# Side-chain changes in an antibody Fv against a short chain dehydrogenase

The target is a short chain dehydrogenase from Bacteroidota, possibly a single domain of it.

Target sequence: MKSALITGANNSIGFEVARALLKRGYFVFLGSRNLENGLKAVEKLKSDGLTKVEAVQLDVTDEFSIKAAHEH

Starting Fv, with heavy chain (HC) and light chain (LC) each numbered sequentially: VH: QVQLQQSGAELVRPGTSVKMSCKAAGYTSTNDYLGWIKQRPGHGLEWIGDIDVKYGSVNYNEKFKVKATLTADTSSVTAYMQLSSLTSEDSAIYYCTRTVVRMFEYWGQGTLVTVSA VL: DIVMTQSPSSLAMSVGQKVTLSCKSSQSLRAIGSNANLLAWYQQKPGQSPKMLVYFASKRYSGVPDRFIGSGSGTDFTLTISSVQAEDLADYFCQQFYGDTLTFGAGTKLELK

All structures and binding effects described here come from prediction rather than measurement.

## Step 1: HC N31Q/LC D100A

After HC N31Q/LC D100A, the binder shows a predicted gain in affinity over the starting design. HC N31, in CDR-H1, only grazes the target. The longer glutamine reaches target L39, E54 and A55 and hydrogen-bonds to the A55 backbone. LC A100 stays against target M1 but gives up the salt bridge to target K52. The glutamine's reach plausibly outweighs that loss, and the pair becomes the baseline.

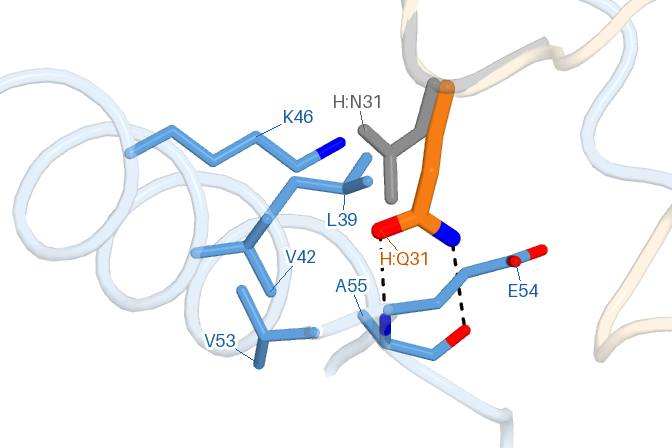
HC N31Q near target L39, E54 and A55, with the old side chain gray, the new one orange and target residues blue. Only one of the repeated predictions is pictured each time, with dashes for its possible hydrogen bonds; the text goes by what most predictions agree on, which may be fewer bonds.

## Step 2: HC Y27K/LC G33D

In the model, HC Y27K/LC G33D appears to compromise binding. HC Y27 rests against target H70, whereas lysine finds no stable partner. LC position 33 only brushes target L5 as either residue. HC E105 picks up H70, but target I66 loses contacts with HC M103 and LC Y55, which may contribute to the decline. The baseline stands.

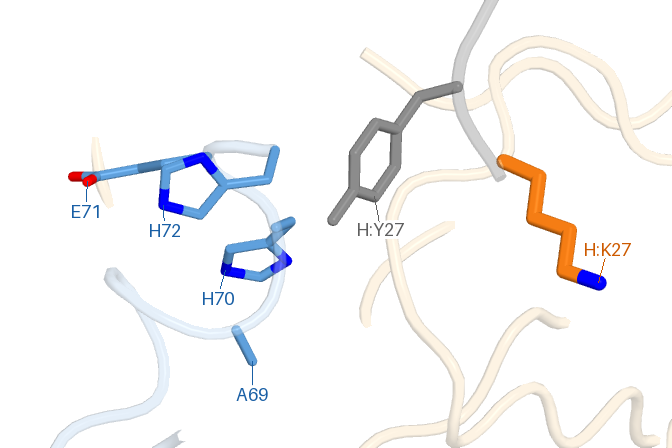
HC Y27K beside target A69, H70, E71 and H72.

## Step 3: LC F97H

When introduced into this binder, LC F97H is predicted to improve binding. This CDR-L3 position trades contact with target F29 for a backbone hydrogen bond to target S3. The smaller, more polar ring may let the loop settle against the target's first strand. The change is carried forward.

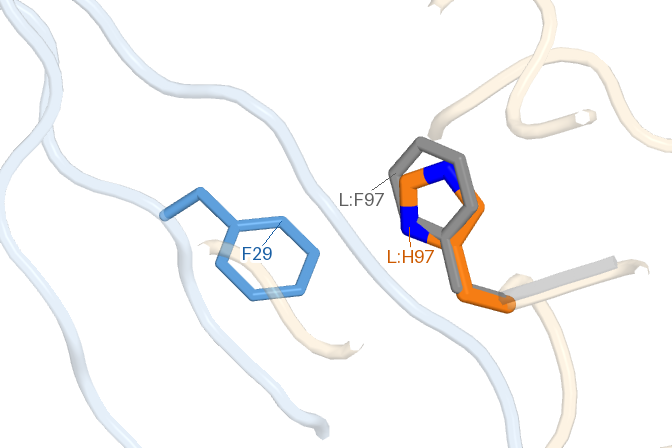
LC F97H with target F29.

## Step 4: HC Y33F/LC A100F

With HC Y33F/LC A100F in place, the modelled binder underperforms the baseline. Removing the HC Y33 hydroxyl preserves contact with target E54 but eliminates hydrogen bonds to target K46 and the V53 backbone. HC N59 also leaves target F27. LC F100 adds contact with target K52, apparently too little to compensate. Neither change is kept.

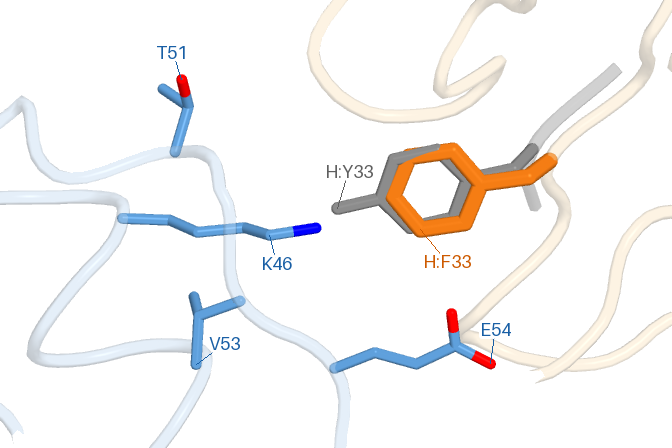
HC Y33F among target K46, T51, V53 and E54.

## Step 5: HC S57D

By the model's reckoning, the HC S57D variant binds about as well as the baseline. Serine in CDR-H2 touches target T51, and aspartate adds a hydrogen bond to it and a salt bridge to target K52. The cost of stripping water from the charges may cancel the benefit. Serine stays.

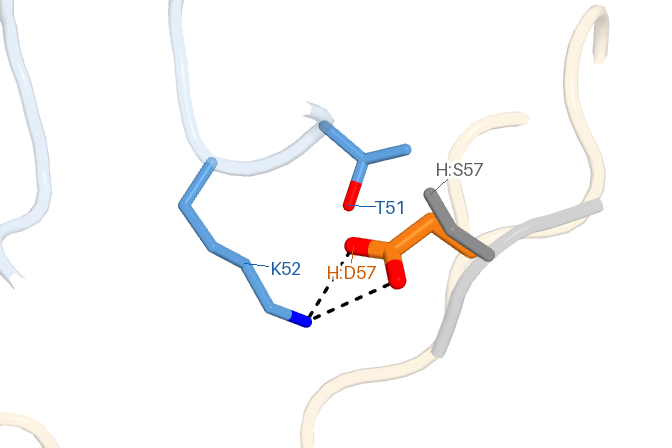
HC S57D next to target T51 and K52.

## Step 6: LC I32D/LC Y98W

After LC I32D/LC Y98W, the binder shows a large predicted loss in affinity. LC I32, in CDR-L1, lies against target K2, S3, A4 and Y26 and pairs its backbone with S3 and L5. Aspartate keeps the pairing but loses packing against K2 and S3, while LC W98 reproduces the tyrosine's contacts. A charge in a site suited to a hydrophobe is the likelier cause, though neither change is isolated. Both are discarded.

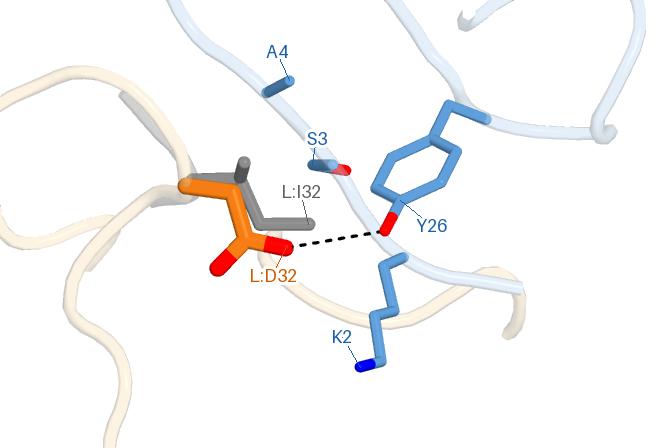
LC I32D with target K2, S3, A4 and Y26.

## Step 7: HC N59D/HC V101S

Computationally, HC N59D/HC V101S appears to weaken binding. HC position 59 leaves target F27 and only skims K52. In CDR-H3, HC S101 retains target F29 and the backbone bond to E54 but no longer reaches V56. Reduced cover of these hydrophobic strand residues probably matters, and HC Y33 also loses its bond to target V53. The baseline is unchanged.

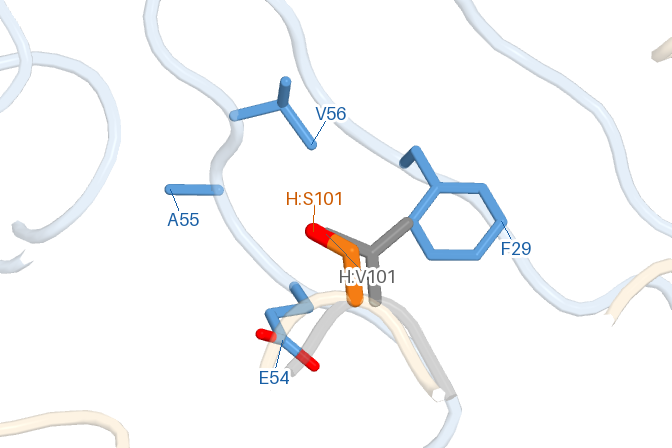
HC V101S facing target F29, E54, A55 and V56.

## Step 8: HC V101H/HC M103I

Introducing HC V101H/HC M103I is predicted to impair binding severely. HC H101 keeps the valine's contacts and adds a hydrogen bond to target E54, but HC Y33 loses hold of target V53 and E54. Branched HC I103 scarcely reaches target I66, which the longer methionine covers. Crowding by the histidine and poorer packing at I66 could both contribute. The pair is dropped.

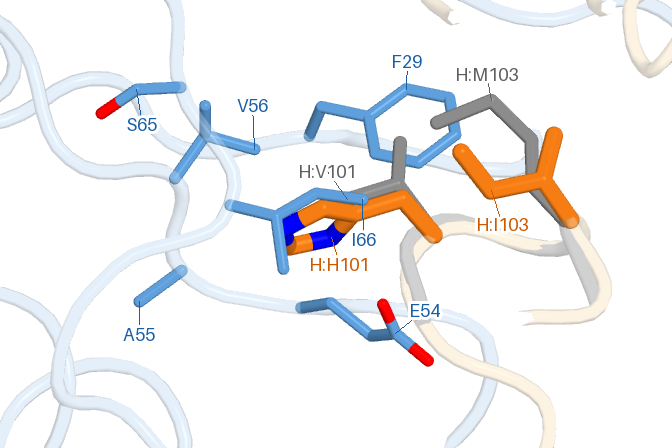
HC V101H/HC M103I with target F29, E54, V56 and I66.

## Step 9: LC Y55R/LC G99R

With LC Y55R/LC G99R in place, the binder is expected to fall short of the baseline. The framework residue LC Y55 lies against target S65 and I66 and bonds to the I66 backbone, all of which arginine forfeits. LC R99 meets target K2, bringing like charges together. The pose shifts, and HC Y33 loses both hydrogen bonds. New polar contacts elsewhere seem insufficient, and the baseline stands.

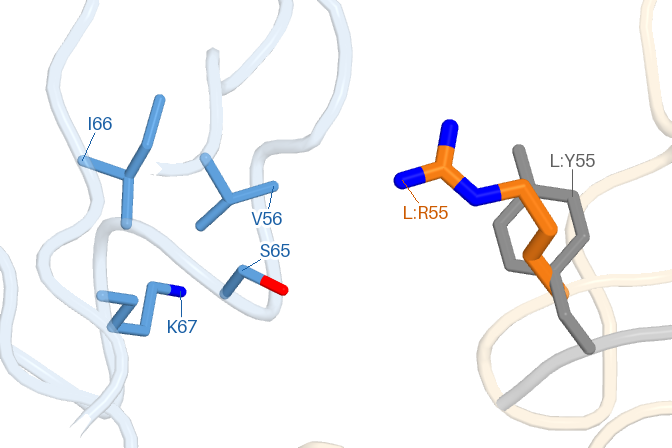
LC Y55R near target V56, S65, I66 and K67.

## Step 10: HC Y33F/LC L38T

The model rates HC Y33F/LC L38T a weaker binder than the baseline. HC F33 again lacks the bonds to target K46 and V53. LC L38 has only marginal contact with target S3 and F29, and threonine makes no lasting contact. The repeated decline with a different partner suggests that the hydroxyl matters. Neither change is retained.

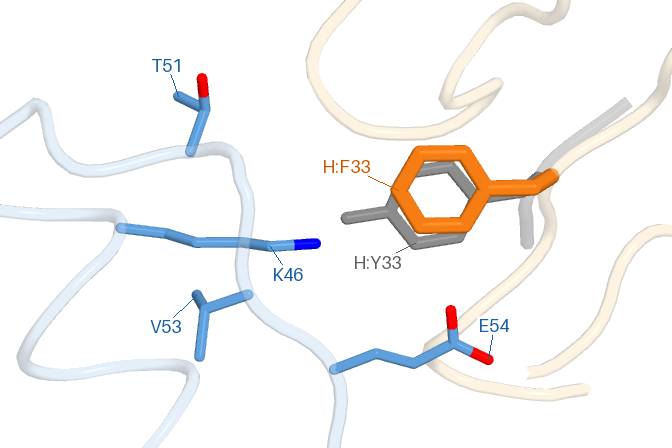
HC Y33F with target K46, T51, V53 and E54.

## Step 11: HC G56R/LC Y98G

After HC G56R/LC Y98G, predicted affinity rises above the baseline. HC position 56 has no steady target contact before or after. LC G98 gives up the tyrosine's packing against target K2, but its backbone now pairs with K2 as well as S3. LC Q27 and LC I32 engage target M1, and LC Y61 reaches target I66 as LC Y55 loses its bond there. Glycine's flexibility may ease the pairing, although an indirect effect of the arginine remains possible. Both changes join the baseline.

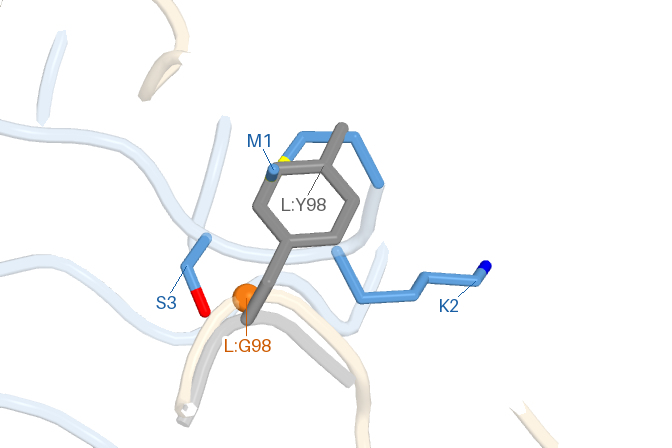
LC Y98G alongside target M1, K2 and S3.

## Step 12: HC Y27V

In the prediction, HC Y27V appears to be roughly neutral. Valine only brushes target H70 and E71, so the tyrosine's contact with H70 seems to contribute little. This suggests that losing that contact does not alone explain step 2. Tyrosine stays.

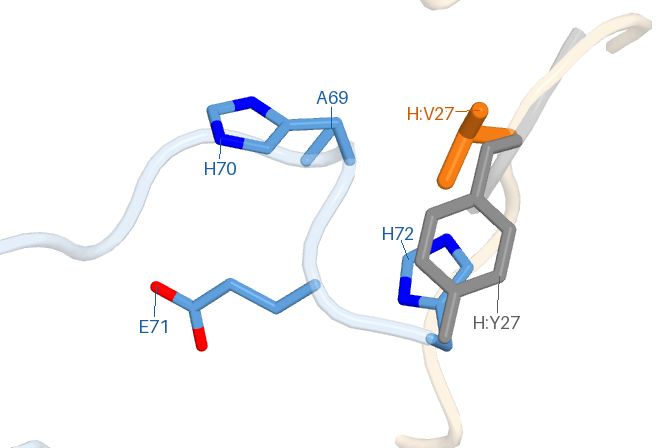
HC Y27V beside target A69, H70, E71 and H72.

## Step 13: HC Y33I/LC A31V

Once introduced, HC Y33I/LC A31V sharply impairs modelled binding. Isoleucine still touches target E54 but cannot bond to K46 or V53, and the salt bridge from HC K54 to target E43 disappears. LC V31 contacts target S3, A4 and F64 more fully than alanine does. That added packing apparently cannot offset the disrupted HC network, and both changes are discarded.

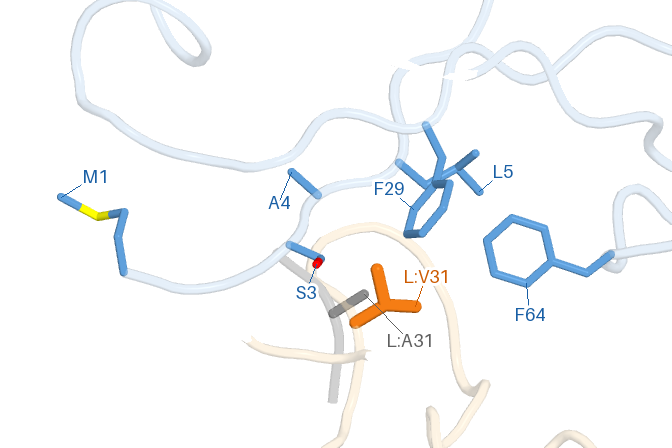
LC A31V among target S3, A4, L5 and F64.

## Step 14: HC R102M/LC S34F

With HC R102M/LC S34F in place, the binder is predicted to fall far below the baseline. HC R102 lies across target F27 and F29, rings that suit its flat, charged group, and the small LC S34 touches target L5. The variant yields no reliable bound structure, so contacts cannot explain the loss or assign it to either change. The baseline stands.

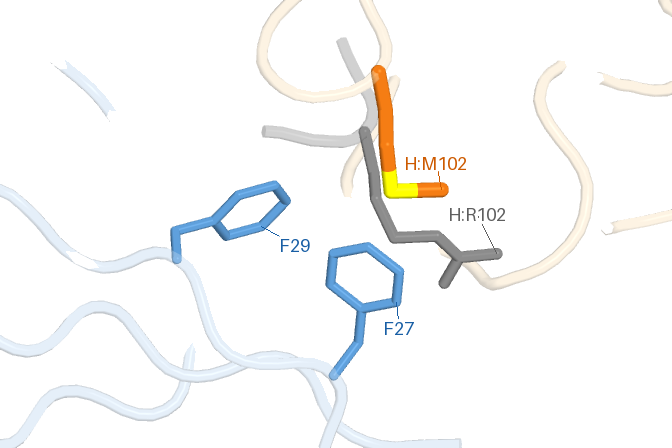
HC R102M with target F27 and F29.

## Step 15: LC I32M/LC L38Q

By the model's estimate, LC I32M/LC L38Q binds more weakly than the baseline. LC M32 keeps target A4, Y26 and L5 but loses M1 and S3, including the backbone pairing with S3. LC Q38 trades contact with target M1 for a hydrogen bond to S3. As with aspartate in step 6, the result suggests that isoleucine's branched, nonpolar shape fits best. The pair is not kept.

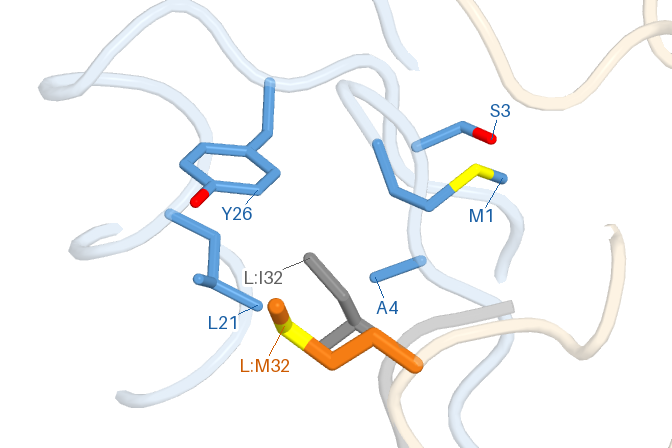
LC I32M with target M1, S3, A4 and Y26.

## The resulting design

The best design carries HC N31Q/HC G56R/LC F97H/LC Y98G/LC D100A. It is predicted to bind far better than the starting Fv, with a confidently modelled interface.

Final sequence: VH: QVQLQQSGAELVRPGTSVKMSCKAAGYTSTQDYLGWIKQRPGHGLEWIGDIDVKYRSVNYNEKFKVKATLTADTSSVTAYMQLSSLTSEDSAIYYCTRTVVRMFEYWGQGTLVTVSA VL: DIVMTQSPSSLAMSVGQKVTLSCKSSQSLRAIGSNANLLAWYQQKPGQSPKMLVYFASKRYSGVPDRFIGSGSGTDFTLTISSVQAEDLADYFCQQHGGATLTFGAGTKLELK

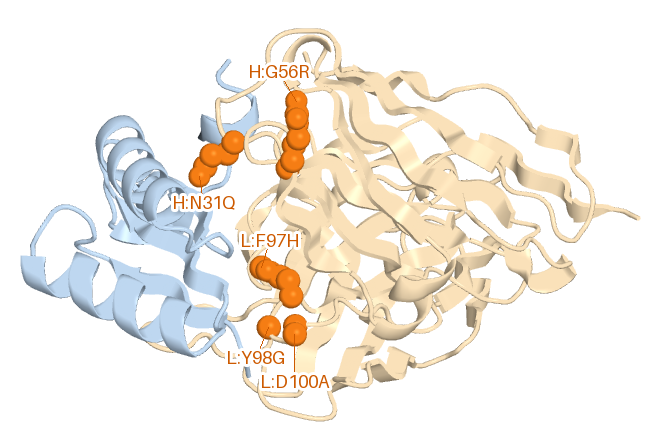
The final complex, with the target pale blue, the binder pale orange and side chains that differ from the start as orange spheres.

## What the predictions favor

Along target M1 to L5, the predictions favor backbone hydrogen bonding, supported by a branched hydrophobe at LC 32, histidine at LC 97 and glycine at LC 98. Around target K46 and V53 to A55, they favor the reach of HC Q31 and the hydroxyl of HC Y33, with HC D52 and HC K54 forming salt bridges to target K46 and E43. Target F27, F29, V56 and I66 appear best covered by compact HC V101, long HC R102 and HC M103, and aromatic LC Y55.

The predictions disfavor removing the HC Y33 hydroxyl, making LC 32 charged or HC 101 polar, and placing positive charge beside target K2, although all of these inferences rest on paired changes. Contact with target H70 and an extra salt bridge to target K52 offer little predicted benefit.